How does a protein grip a surface where oily and charged side chains lie side by side? This site on the hydrogenase maturation factor HypA mixes aromatic rings, acids, bases and exposed backbone across helices and loops. A binder, here a nanobody, has to cover the nonpolar parts without stranding polar groups away from water.

Target sequence: MHELGVVFRIIDDLTELGKENEIEKIHTVTLQLGEVSGVVPSLLTDAWKWAADRTELMKGAELIIETLPAVTYCEDCKCEYETVAHGKICPNCGSEHTYLLRGNEFLIKEISAT

Starting nanobody: QVQLQESGGGLVQAGGSLRLSCAASGYTGIFDANAWYRQAPGKEREFVAAITDDGSTDYADSVKGRFTISRDNAKNTVYLQMNSLKPEDTAVYYCAALDFRRRLVARYWGQGTQVTVSS

All structures and outcomes here come from computation, not measurement. Residues are numbered sequentially along each chain, not by an antibody scheme. Each trial edits the best nanobody so far, called the parent sequence.

## Trial 1: Charge, proline and a ring

What happens when CDR2 takes the edits T52E/D53P/Y59W?

Result: The variant ranks far lower, and the parent sequence stays. In the parent, T52 rests against target W50, D53 forms a salt bridge with target R54, and Y59 grazes target H2. The variant cannot be placed reliably on HypA. Losing the bridge or putting a charge beside tryptophan could be costly, but no single edit can be blamed.

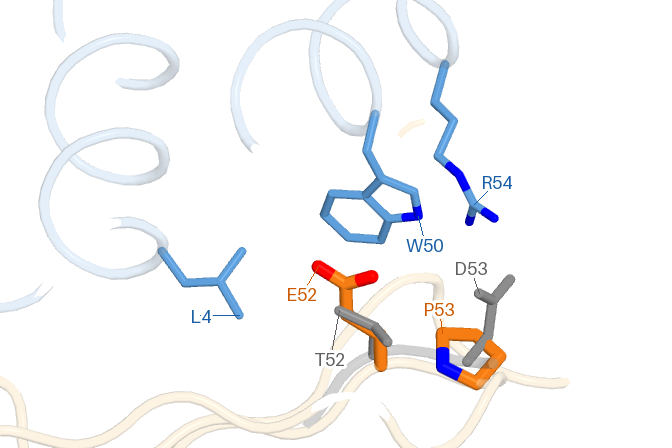
T52E/D53P overlaid on the parent's pose near target L4, W50 and R54, with old side chains gray, new ones orange and target residues blue. Each close-up shows one of several predicted models, with close polar atoms joined by dashes; the description keeps to bonds found in a majority of the models.

## Trial 2: A phenol in CDR3

How does L104Y fare?

Result: It is expected to enhance affinity and is carried forward. Leucine lies against target T15 and K19; tyrosine keeps those contacts and also reaches target G18 and L57. Glycine leaves an open spot on a helix, which a broad ring plausibly covers better.

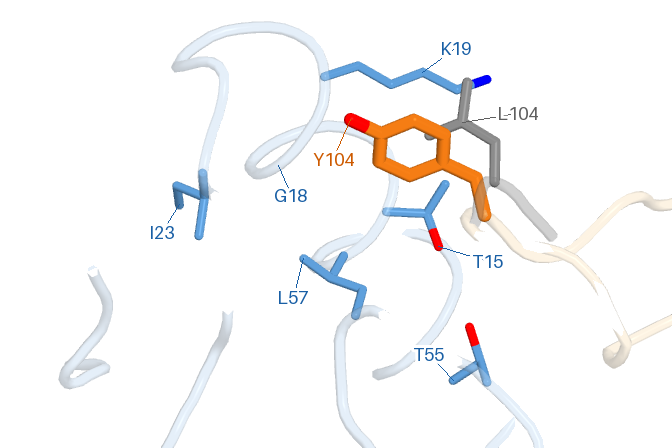
L104Y among target T15, G18, K19 and L57.

## Trial 3: Size at position 50

What does a larger side chain do in A50L?

Result: The calculation strongly disfavors it, and it is dropped. Binder A50 sets its methyl group against target L4 and F8, whereas the leucine variant has no dependable modelled arrangement. The neighbors are nonpolar, so the likely problem is lack of room.

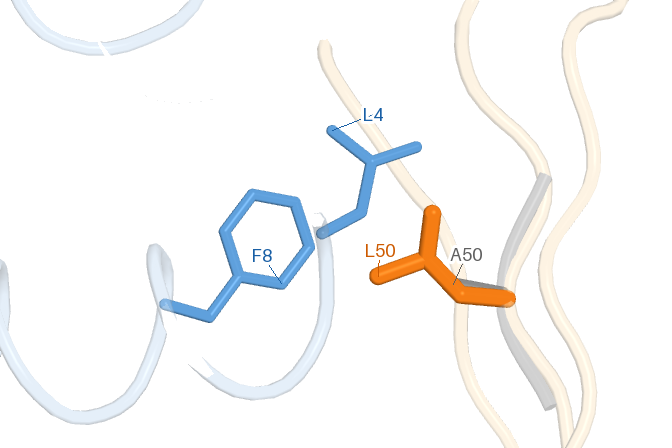
A50L beside target L4 and F8.

## Trial 4: Ring to hydroxyl

What follows from F100T in CDR3?

Result: This is a much poorer predicted binder, so F100 stays. Phenylalanine touches target F8, W50, A51 and R54. Of these, threonine retains only R54, adding a hydrogen bond to its backbone, while binder V105 gains contact with target T55. Those gains apparently cannot repay the lost nonpolar coverage.

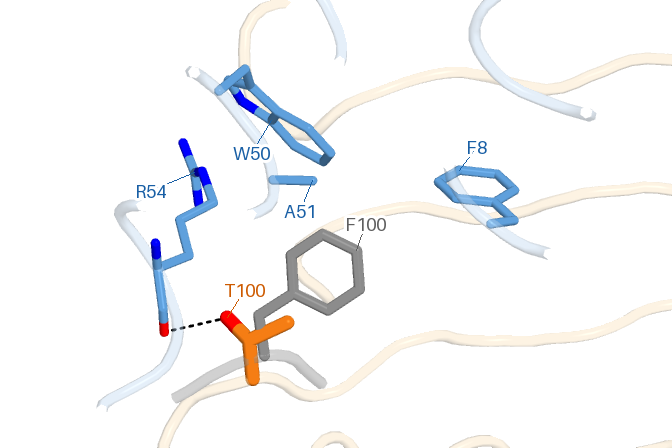
F100T with target F8, W50, A51 and R54.

## Trial 5: Ring to branched hydrocarbon

And what about F100L?

Result: Leucine ranks higher and enters the parent sequence. It gives up target F8 but still meets W50, A51 and R54, and its backbone hydrogen-bonds to target T55. Binder R102 gains a backbone bond with target E56, though binder Y104 loses touch with target G18. A compact hydrocarbon may let the loop settle while still covering the patch.

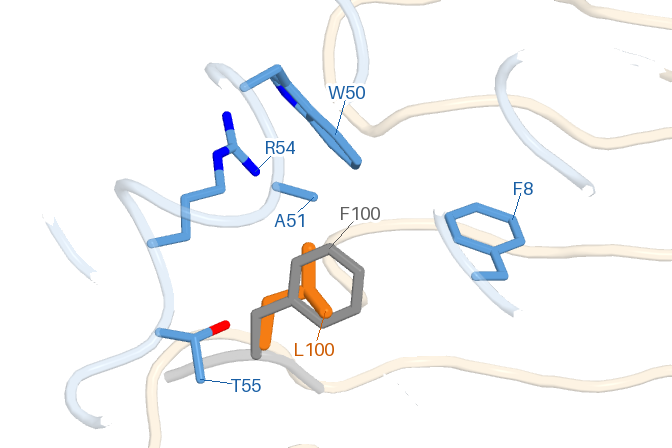
F100L with target F8, W50, A51, R54 and T55.

## Trial 6: Edits in two loops

Where does D54E/R102G/R103L land?

Result: It ranks about level with the parent sequence, which is retained. Binder D54 has no steady partner, while the longer E54 forms a salt bridge with target R54. L103 loses arginine's hydrogen bonds to the backbone of target I23 and E24 but leans on target L57. The G102 and L103 backbones bond to target T55, and binder Y104 bonds to the backbone of target G18 and I23. Gains and losses may cancel.

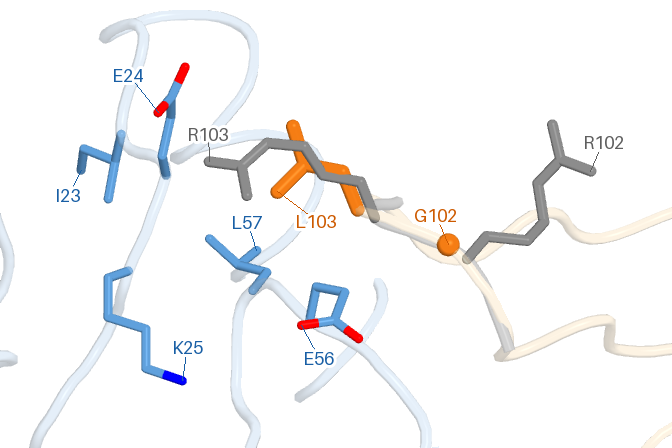
R102G/R103L near target I23, E24, E56 and L57.

## Trial 7: Position 103 alone

What does R103L do by itself?

Result: Predicted binding is essentially unchanged, and the edit is set aside. Arginine's bonds to target I23 and E24 again give way to side-chain contact with target L57 and a backbone bond to T55. Either residue pairs its backbone with that of target L57, which may explain the tolerance.

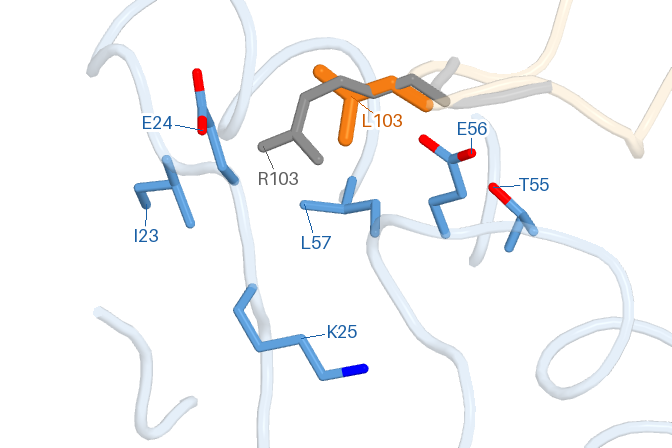
R103L near target I23, E24, T55, E56 and L57.

## Trial 8: Rings and charges

How does the calculation judge D53Y/R102S/Y104K?

Result: The variant is far inferior by the score and is discarded. Y53 replaces the salt bridge to target R54 with a hydrogen bond and lies against target W50 and R54. S102 loses the backbone bond with target E56, and K104 keeps none of tyrosine's hold on target T15, K19 and L57. A loosened CDR3 is a plausible cause, though the edits are not separated.

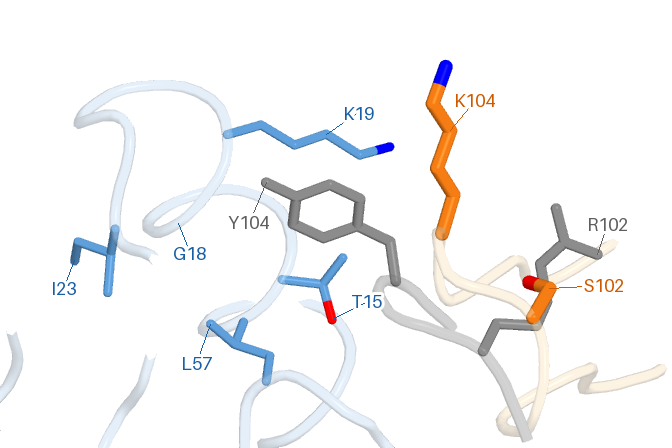
R102S/Y104K near target T15, G18, K19 and L57.

## Trial 9: Three CDR3 edits

What comes of L98W/R102G/R103L?

Result: The combination is favored by the calculation and becomes the parent sequence. Like leucine, W98 contacts target F8, but its ring NH also allows a hydrogen bond to target D12. G102 and L103 make the contacts seen in trial 6, and binder R101 no longer sits near the like charge of target R54. This comparison alone cannot assign credit.

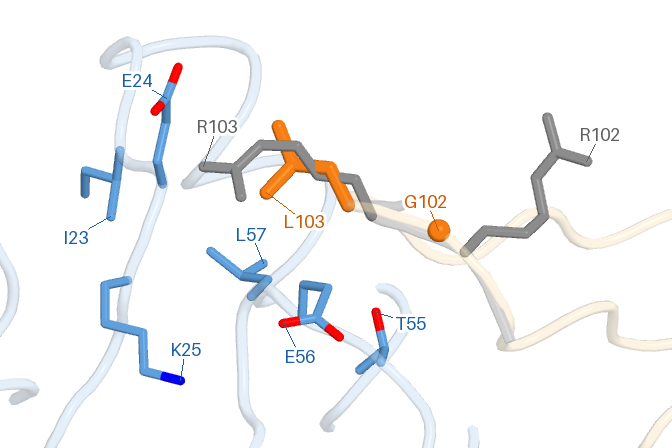
R102G/R103L beside target E24, T55, E56 and L57.

## Trial 10: A reversal

What if W98L restores leucine while G102 and L103 remain?

Result: The reversal is expected to reduce affinity, so W98 stays. Leucine still meets target F8 but cannot hydrogen-bond to D12, and a regained bond from binder R107 to the target F8 backbone does not compensate. This isolates a benefit of tryptophan, probably its pairing of aromatic surface with a hydrogen-bond donor.

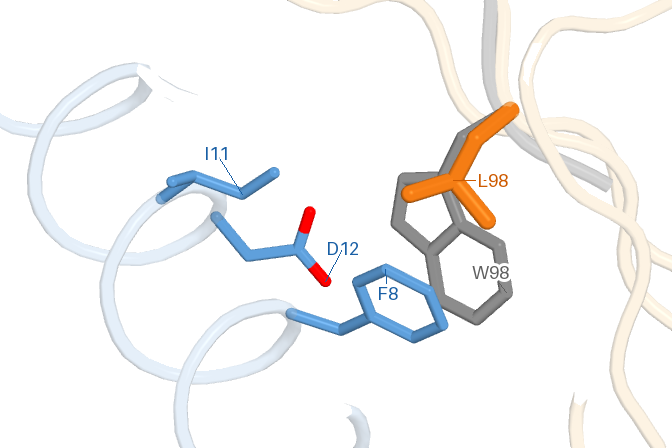
W98L with target F8, I11 and D12.

## Trial 11: Size at position 59

Does shrinking a CDR2 ring with Y59S matter?

Result: The ranking hardly moves, and Y59 is kept. Tyrosine and serine both merely brush target M1 and H2, so the ring seems to contribute little.

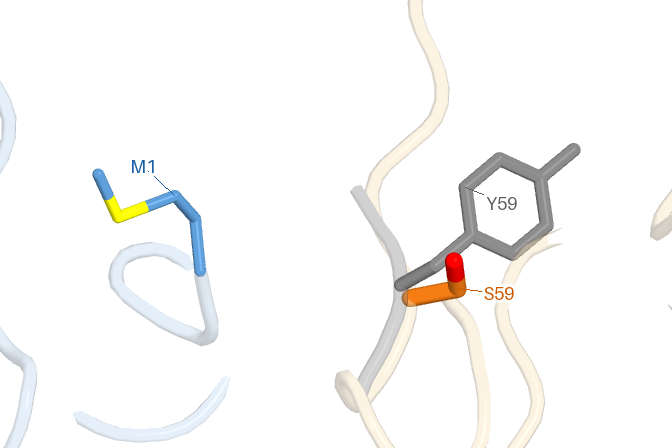
Y59S near target M1.

## Trial 12: Acid to aromatic

What is the effect of D54F?

Result: The calculation shows no real preference, leaving the parent sequence in place. Aspartate only skims target W50, while phenylalanine settles against it. The contacts do not explain why this added packing brings no gain.

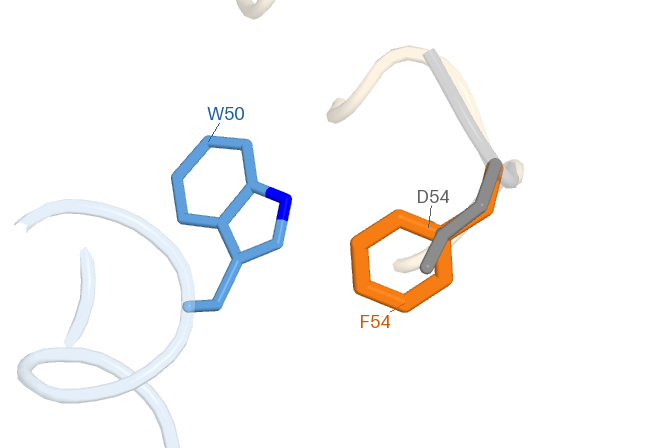
D54F beside target W50.

## Trial 13: An amide at position 100

How does L100N, similar in size but polar, compare?

Result: It is expected to reduce affinity sharply and is not kept. Asparagine touches target R54 and T55 but abandons W50 and A51, and binder G102 loses its backbone bonds to target T55 and E56. Size alone seems insufficient, perhaps because an amide sheds water at a cost that nonpolar neighbors cannot repay.

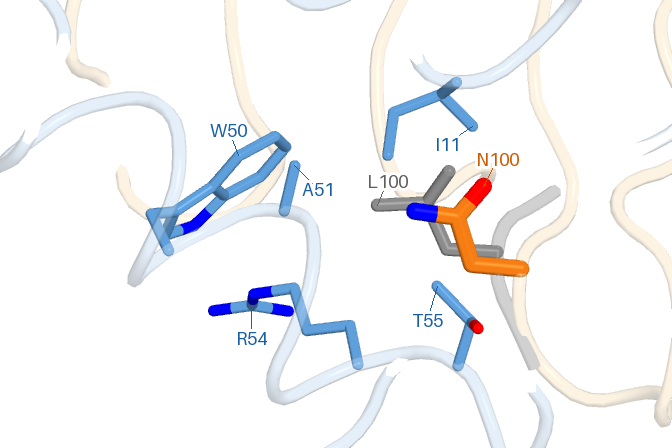
L100N among target W50, A51, R54 and T55.

## Trial 14: Serine at position 100

What of the smaller side chain in L100S?

Result: Serine ranks far below leucine, which stays. Like threonine earlier, it bonds to the backbone of target R54 while losing W50 and A51. Binder G102 again loses its backbone bonds, suggesting that position 100 helps seat the neighboring loop.

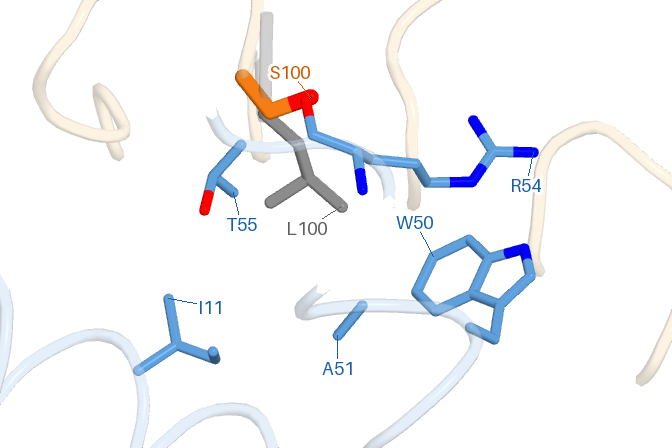
L100S among target W50, A51, R54 and T55.

## Trial 15: CDR1 and CDR2 together

How do the edits D32E/A35V/Y59F add up?

Result: They make a far poorer predicted binder and are dropped. E32 loses aspartate's salt bridge with target R54 despite keeping the charge. V35 presses on target F8, which alanine only grazed, and F59 gains a backbone bond with target M1. Meanwhile binder A50 loses target F8, and binder W98 loses its hydrogen bond to target D12. The broken bridge or crowding around target F8 could each be responsible.

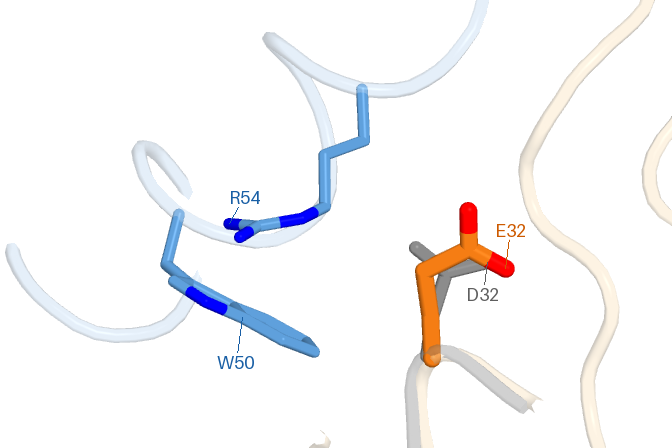
D32E near target W50 and R54.

## Trial 16: Imidazole at position 100

Where does L100H stand?

Result: Histidine is inferior by the score, though less severely than asparagine or serine, and L100 remains. It contacts target A51 and R54 and bonds to the A51 backbone, but loses W50. Binder G102 also loses its bond with target E56. A polar ring may only partly replace a hydrocarbon here.

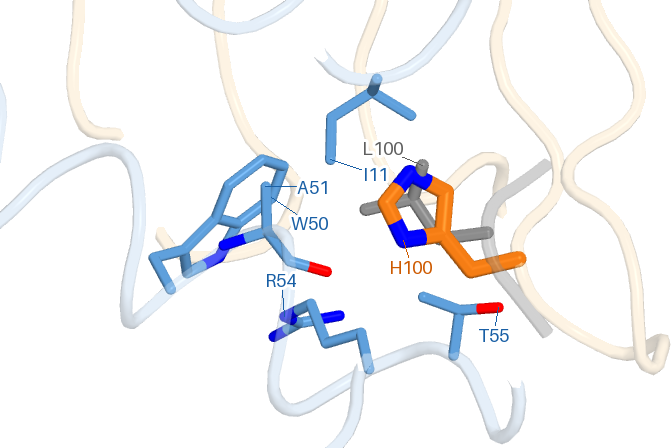
L100H among target W50, A51, R54 and T55.

## Trial 17: Acid to amide

What does removing a charge with D58Q do?

Result: Expected affinity is about the same, and D58 stays. Glutamine removes the like-charge pairing with target E3 and preserves hydrogen bonds to the backbone of target E3 and L4, but loses contact with H2. Any relief from repulsion may be small or offset.

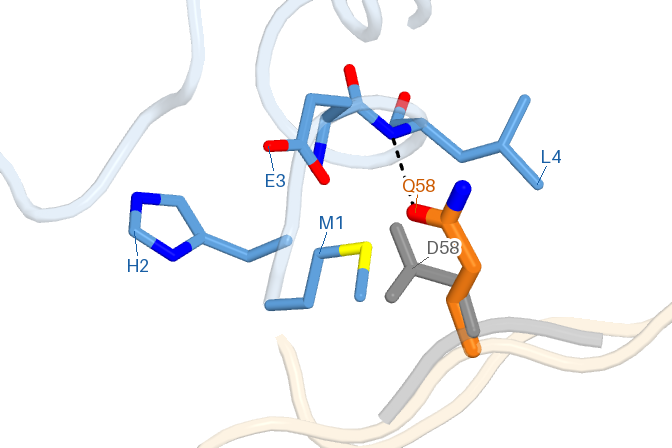
D58Q beside target M1, H2, E3 and L4.

## Trial 18: Size at position 105

How does the design respond to V105A?

Result: The two rank about equally, and the parent sequence stands. Valine lies against target I11 and T55, with a backbone bond to T15, while alanine barely reaches them. The contacts leave this tolerance unexplained.

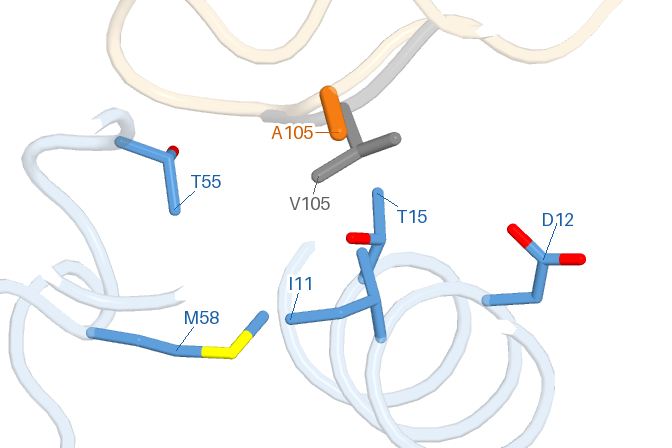
V105A near target I11, T15 and T55.

## Trial 19: Serine at position 98

What happens with W98S?

Result: The calculation heavily disfavors it, and W98 is retained. Tryptophan covers target F8 and bonds to D12, whereas serine yields no trustworthy model of the complex. Since leucine costs less than serine, nonpolar bulk here probably helps anchor the nanobody.

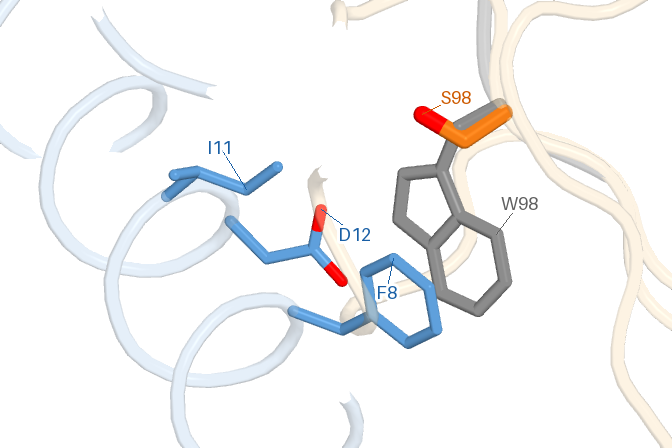
W98S overlaid on the parent's pose near target F8, I11 and D12.

## What does HypA want from a binder?

The best design comes from trial 9. It carries L98W/F100L/R102G/R103L/L104Y, ranks far above the start and has a confidently predicted interface.

Final sequence: QVQLQESGGGLVQAGGSLRLSCAASGYTGIFDANAWYRQAPGKEREFVAAITDDGSTDYADSVKGRFTISRDNAKNTVYLQMNSLKPEDTAVYYCAAWDLRGLYVARYWGQGTQVTVSS

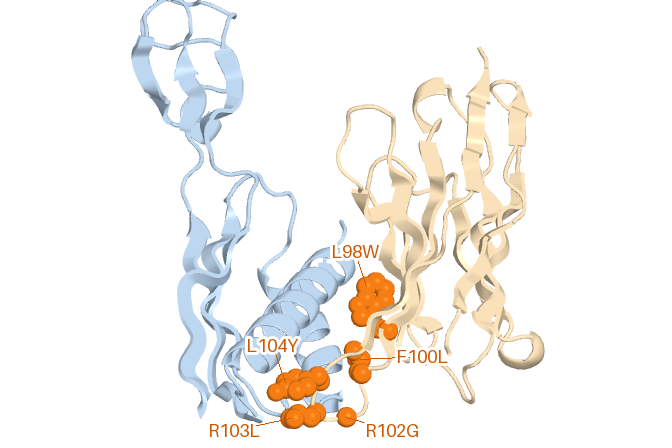
The final complex, with HypA pale blue, the nanobody pale orange and side chains that differ from the start as orange spheres.

The predictions favor an interface carried by CDR3. They prefer tryptophan at binder position 98, serving target F8 and D12; leucine at 100, against target W50, A51 and R54; and tyrosine at 104, across target T15, G18, K19 and L57. The loop's backbone bonds along target T55 to L57, with either arginine or leucine at binder position 103.

Outside CDR3, they favor keeping the small binder A50 against target L4 and F8. They also support keeping binder D32 and D53 paired with target R54, though that evidence comes only from combined edits. Binder positions 54, 58, 59 and 105 tolerate the single edits tried.

The changes to avoid, by these predictions, are polar side chains at binder position 100, a small polar one at 98 and added bulk at 50.